A minibinder against a lactose/cellobiose-specific PTS IIA component

The starting design was a 79-residue helical minibinder lying against the helices of its target, the PTS system lactose/cellobiose-specific IIA component from Bacilli. Nothing was measured: all structures and effects on binding were computed.

Target sequence: MNQEQLEAVMGLIIHSGNAKSDAMEAITAAKEGNFEQADQQVKQAEEAIVEAHHAQTSMLTNEAQGNAAEITLLTIHSQDHLMTAIAFCDLTKEIIELHKRIASAIT

Starting binder sequence: GDAEYAALSPLQFKAYVARERKKAAVAARAARDAKPDPKEGERAEHEVGEEFIDENVRILKLVAKGNGVSVEYILLTYI

In silico complex, binder last:
Amino acid sequence: MNQEQLEAVMGLIIHSGNAKSDAMEAITAAKEGNFEQADQQVKQAEEAIVEAHHAQTSMLTNEAQGNAAEITLLTIHSQDHLMTAIAFCDLTKEIIELHKRIASAIT
Amino acid sequence: GDAEYAALSPLQFKAYVARERKKAAVAARAARDAKPDPKEGERAEHEVGEEFIDENVRILKLVAKGNGVSVEYILLTYI
Repeated sequence: MNQEQLEAVMGLIIHSGNAKSDAMEAITAAKEGNFEQADQQVKQAEEAIVEAHHAQTSMLTNEAQGNAAEITLLTIHSQDHLMTAIAFCDLTKEIIELHKRIASAIT
Repeated sequence: GDAEYAALSPLQFKAYVARERKKAAVAARAARDAKPDPKEGERAEHEVGEEFIDENVRILKLVAKGNGVSVEYILLTYI
């Protein structure tokens, strides 16, 4: 794997990890009733997903130009990080909404 | 130093990345917020992120060499 490809893979993993971490902190905040903080941390998670997407977009541009690197387990693994981070963030929004409704119903 | 990084196990490297990733995200946002121009802020944030990625690729190579395994093995198995 060349250096540029390794940097793209690492960037995908790191930014996806930040998104999952921010989303998890958002859930913790929602459980505590801190909904302003929860919403802010979802926004941070979404920003991290945008950064991870930049690495994916670079790989897609290379593929469209006929310069695609060989698909490896590691490139698939890096895509798993991005896809699970996106799904995690989407589910986090639903979990926060659920906590908002629970808090409203028991007040 | 590099000698300390080469001595990390793959699991210790995983923990290292997780801790430093959060610190780097905070530092990147601070660098963004320090710029009055939003476009300069976005660039500053991106540069901090890229420096962190580059540093962790370098450290990953040291950990792989120190443990006698490939970088791919560490990423697939632990990261």

The binder's second helix presented basic side chains to the target's Asn18, Ser21, Glu25, Gln44 and Glu47. Its third helix laid Phe52, Ile53 and Val57 along the target's helix from Leu6 to His15. The fourth helix met target Leu6, Leu73, Leu74 and His77, and the binder's terminal Ile79 rested on target Ile13.

The first candidate, K22E in the second helix, was predicted to be neutral, so the start remained the working design. The lysine had formed a salt bridge with target Glu25, whereas the glutamate found no lasting partner. That ion pair apparently contributed little, as is common where water competes for the charges.

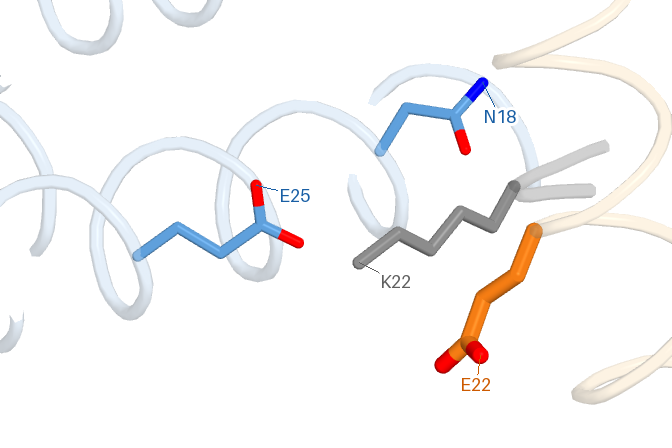
K22E with target Asn18 and Glu25, showing the old side chain in gray, the new one in orange and target residues in blue. Here and below, any dashes link polar atoms that lie close in one sampled model; some don't hold up in repeat predictions, and the text doesn't count them.

E72Y, in the fourth helix, was computed to be strongly unfavorable. The glutamate had lain against target Leu74, and with tyrosine the binder could no longer be placed reliably. A ring beside a leucine seems reasonable chemistry, and the contacts did not explain the penalty.

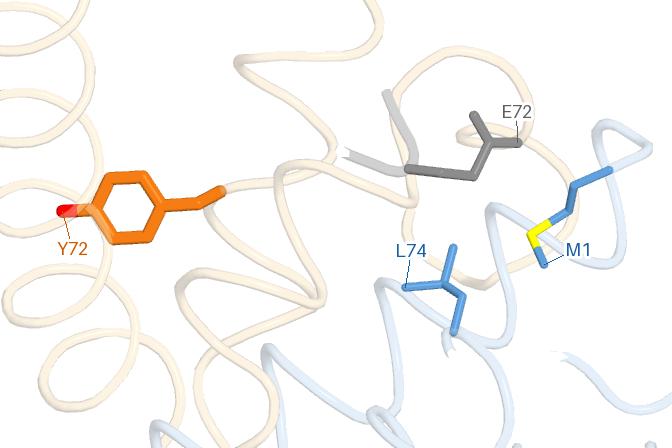
E72Y laid onto the earlier design's pose, with target Met1 and Leu74.

R21H, in the second helix, was predicted to impair binding. Arginine had stretched across target Ile14, Gly17 and Asn18, hydrogen bonding to Asn18 and Ser21. Histidine kept the Ile14 and Asn18 interactions but lost the others, probably for lack of reach. Binder Ile53 also came away from target His15.

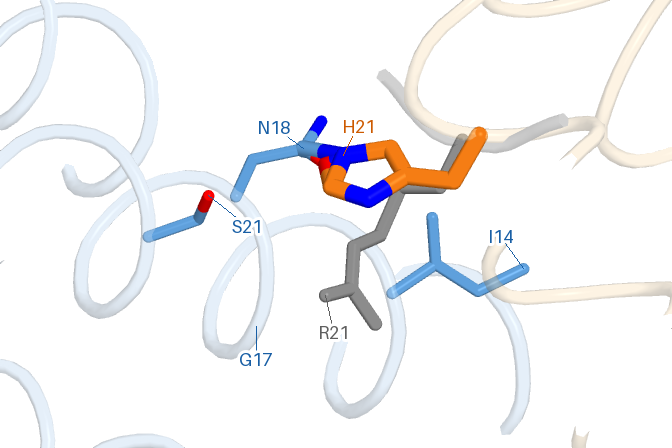
R21H with target Ile14, Gly17, Asn18 and Ser21.

Further along that helix, R29N was disfavored by the calculation. Arginine had leaned on target Gln44, while the shorter, uncharged asparagine held no steady contact. Binder Arg21 and Lys22 lost their links to target Ser21 and Glu25, and binder Ile53 traded target His15 for Glu7, suggesting a small shift in seating.

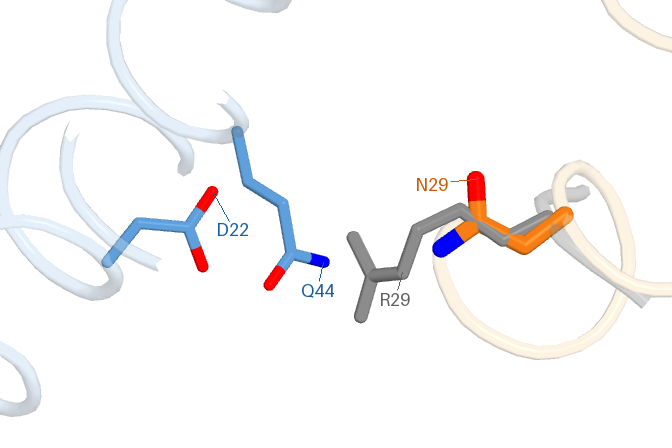
R29N with target Asp22 and Gln44.

L75S, in the fourth helix, was predicted to be highly deleterious. Leucine had packed against target Leu74, with a backbone hydrogen bond to target His77. The serine variant had no dependable binding mode, plausibly because a small polar group could not replace that nonpolar surface.

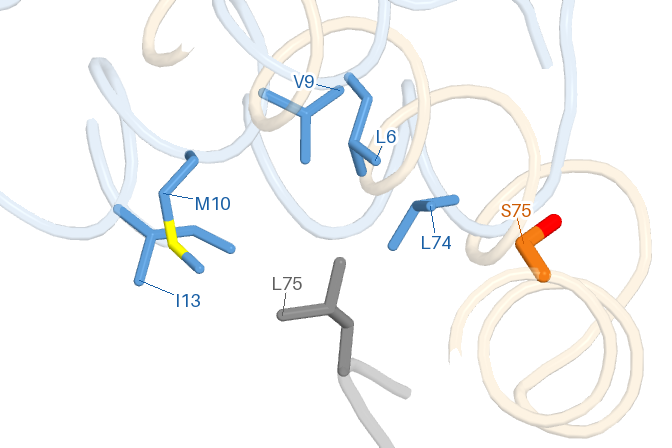
L75S laid onto the earlier design's pose, with target Leu6, Val9, Met10, Ile13 and Leu74.

L75Y at the same site was computed to be unfavorable. Tyrosine kept leucine's interactions, reached target Val9, Met10 and Ile13, and hydrogen bonded to the backbone of target Leu6. However, binder Glu72 lost target Leu74 and binder Ile79 lost target Ile13. The ring seemed to gain its contacts at its neighbors' expense.

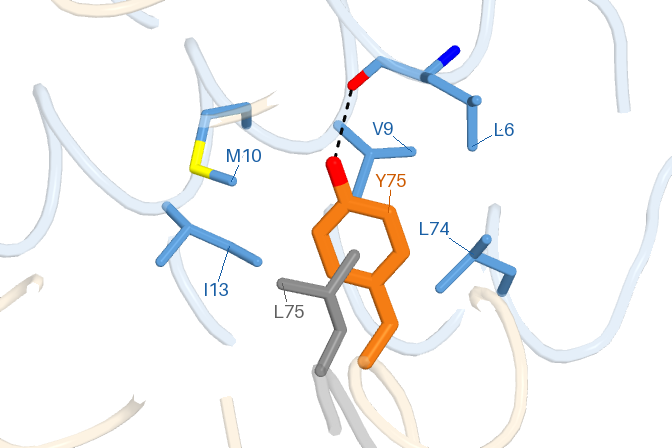
L75Y with target Leu6, Val9, Met10, Ile13 and Leu74.

The calculation strongly disfavored E72F. In place of the glutamate's contact with target Leu74, there was again no trustworthy arrangement to inspect. Since phenylalanine fared like tyrosine, the hydroxyl was unlikely to be the problem, leaving ring bulk or the lost charge as possible causes.

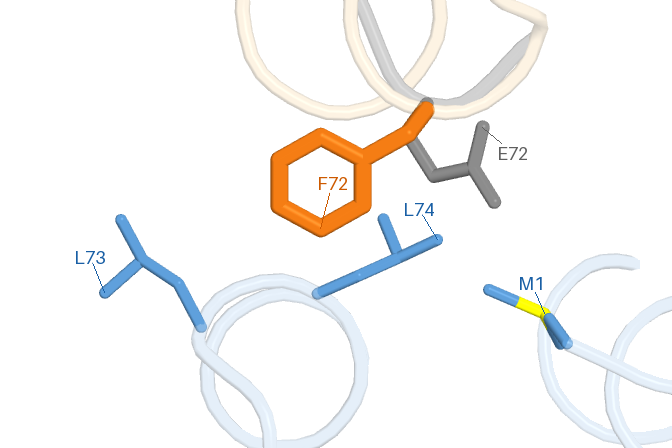
E72F with target Met1, Leu73 and Leu74.

E45R, in the third helix, was predicted to improve binding. The glutamate had sat close to target Glu47, like charge against like, whereas arginine formed a salt bridge with target Glu51. Turning repulsion into attraction at this acidic patch probably accounted for the gain, and the candidate became the working design.

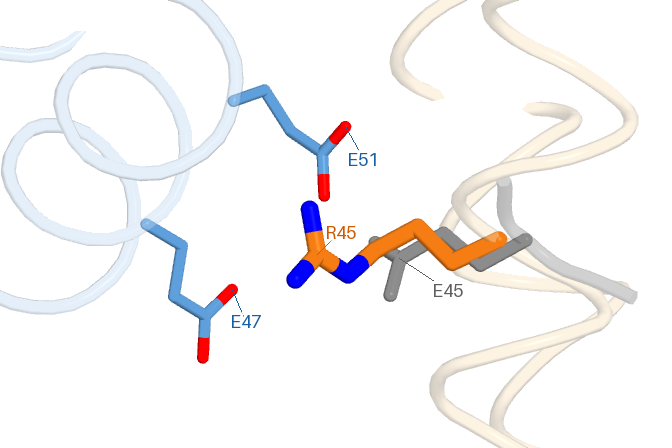
E45R with target Glu47 and Glu51.

On that background, I53Y was computed to be very unfavorable. This third-helix isoleucine had nestled among target Glu7, Met10, Gly11 and His15, and the tyrosine variant could not be positioned with confidence. A glycine leaves a shallow hollow on a helix, which likely had room for isoleucine but not for a long, rigid ring.

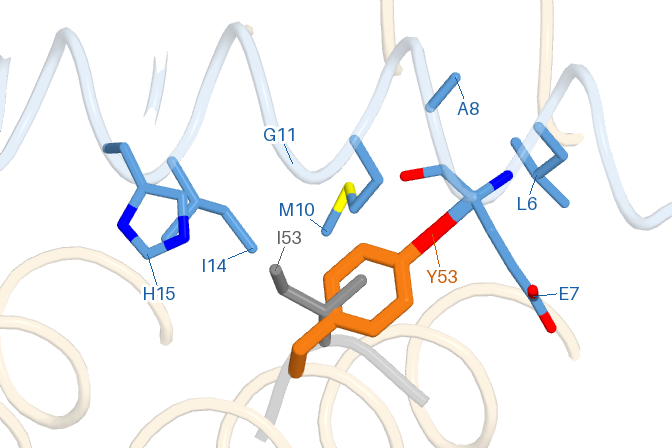
I53Y with target Leu6, Glu7, Ala8, Met10, Gly11, Ile14 and His15.

R29E was predicted to impair binding severely. In the working design, the arginine both touched target Gln44 and paired with target Asp22. Glutamate gave up both and put a negative charge near target Glu47, presumably a repulsive arrangement. The backbone hydrogen bond from binder Ile79 to target His81 also disappeared.

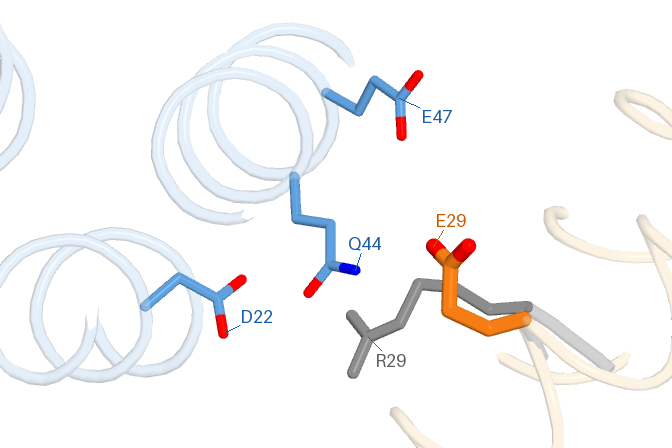
R29E with target Asp22, Gln44 and Glu47.

R29T was predicted to be deleterious. Threonine lost target Asp22 and Gln44 and gained nothing in return. With both neutral replacements costing less than glutamate, the position appeared to prefer a long, positive side chain and to tolerate a negative one least.

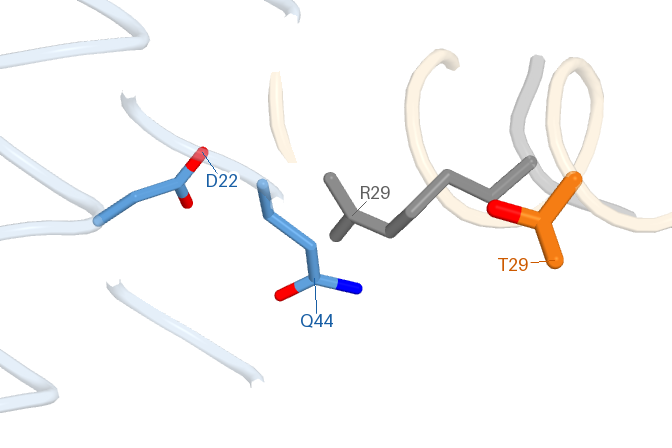
R29T with target Asp22 and Gln44.

In the third helix, V57Y was disfavored by the calculation. Tyrosine retained valine's contacts with target Leu6, Glu7 and Met10 and added Gln3. Binder Arg45, His46 and Glu72 picked up contacts too, but binder Ile53 left target His15 and binder Val71 left target Leu6. The extra bulk may have disturbed a fit that mattered more than the additions.

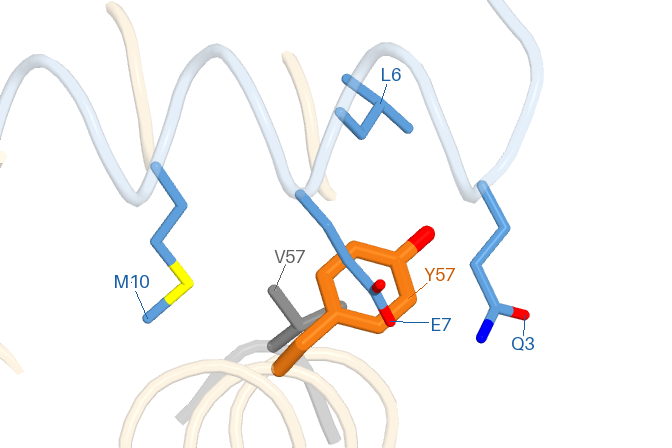
V57Y with target Gln3, Leu6, Glu7 and Met10.

V57R was computed to be strongly unfavorable, and it yielded no reliable placement. Although target Glu7 offered a possible charge partner, valine had also covered target Leu6 and Met10. That largely nonpolar spot seemed to suit a compact hydrophobic residue better than either large replacement.

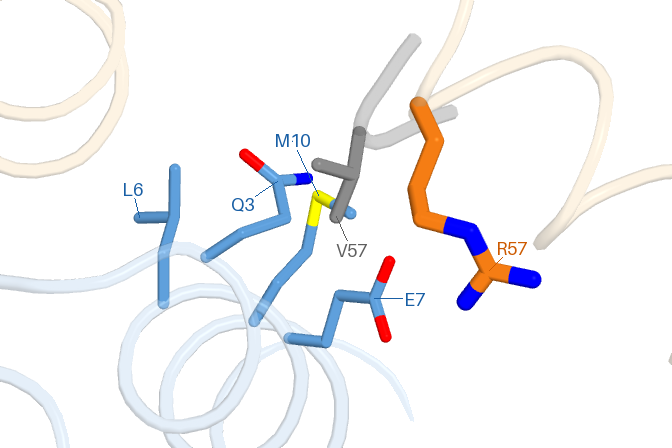
V57R with target Gln3, Leu6, Glu7 and Met10.

At the binder's C-terminus, I79F was predicted to be beneficial and was carried forward. Like isoleucine, phenylalanine rested on target Ile13 and made a backbone hydrogen bond to target His81. Elsewhere, binder Arg21 gained a hydrogen bond to the backbone of target Gly17, while binder Leu75 lost its bond to target His77. The ring may have covered Ile13 more fully, but the contacts alone did not explain the gain.

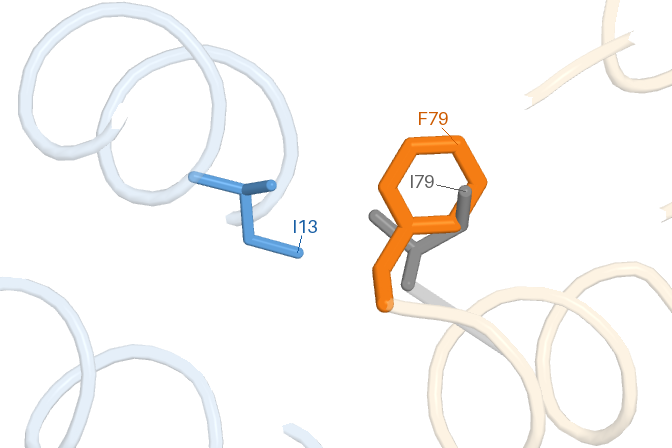
I79F with target Ile13.

D54R, in the third helix, was predicted to be neutral and was not kept. Aspartate had been near the like-charged target Glu7, and arginine lay against that residue without forming a salt bridge. Target Met10 gained binder Phe13 and Ile53 as neighbors but lost binder Leu75. Removing a like-charge pairing was apparently not enough here.

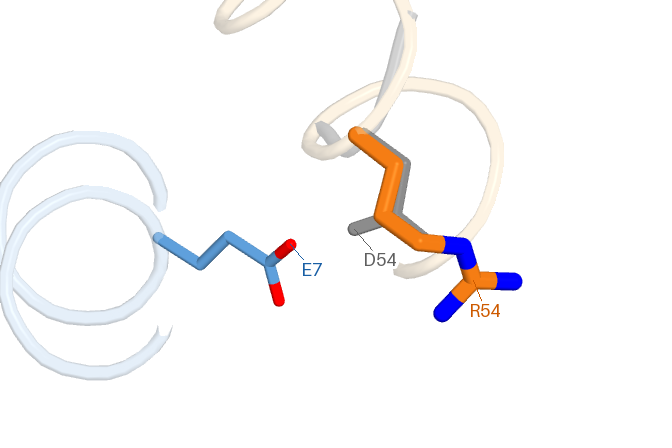
D54R with target Glu7.

The calculation favored R21Y, which joined the working design. Arginine had hydrogen bonded to target Gly17, Asn18 and Ser21, while tyrosine lay across target Ile14, His15 and Asn18 and hydrogen bonded to His15. Binder Lys22 now engaged target Ser21 and Asp22, binder Val17 replaced Phe52 on target Ile14, and binder Arg29 lost a hydrogen bond to target Gln44. A broad ring with a polar tip may have supplied packing and reach that the smaller histidine could not, although the two were tried on different backgrounds.

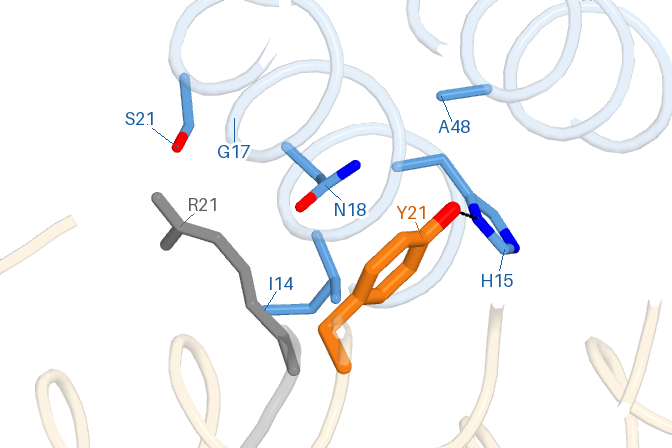
R21Y with target Ile14, His15, Gly17, Asn18, Ser21 and Ala48.

I53K was predicted to be highly deleterious. Isoleucine had by then contacted target Glu7, Met10, Gly11, Ile14 and His15, of which lysine kept only Glu7. Binder Tyr21 and Lys22 also lost their hydrogen bonds to target His15 and Ser21. Together with I53Y, this suggested that the hollow selected for both shape and nonpolar character.

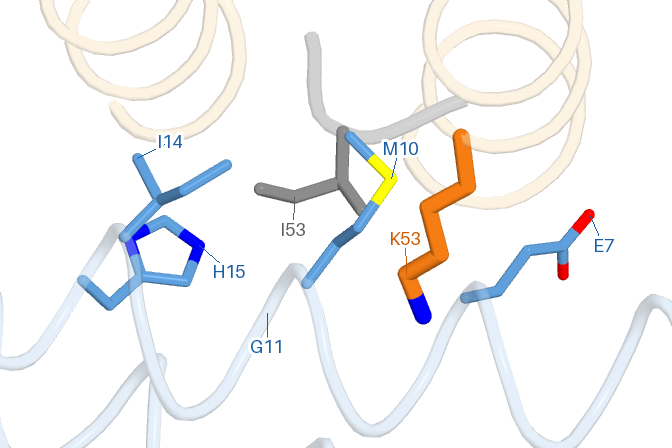
I53K with target Glu7, Met10, Gly11, Ile14 and His15.

The best design overall carried E45R, I79F and R21Y. It was computed to be far more favorable than the start, with a confidently predicted interface.

Final binder sequence: GDAEYAALSPLQFKAYVAREYKKAAVAARAARDAKPDPKEGERARHEVGEEFIDENVRILKLVAKGNGVSVEYILLTYF

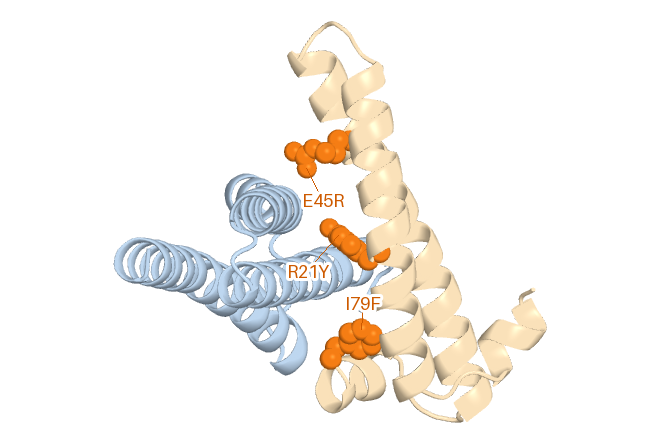
The whole final complex, with the target in pale blue, the binder in pale orange and the side chains from R21Y, E45R and I79F as orange spheres.

Against this target, the predictions favor a closely fitted nonpolar center: binder Ile53 over target Gly11, binder Val57 on target Leu6 and Met10, and binder Leu75 against target Leu74. They favor aromatic residues at two binder sites, Tyr21 beside target Ile14 and His15, and Phe79 on target Ile13. Facing the target's acidic Asp22, Glu47 and Glu51, they favor long, positive side chains at binder positions 29 and 45, whereas charge reversals at 22 and 54 made little difference when tried.

The predictions disfavor tyrosine at binder positions 53, 57 and 75, even where it adds contacts, along with long basic residues at 53 and 57 and serine at 75. They also argue against histidine at 21, short or acidic side chains at 29, and an aromatic ring in place of binder Glu72.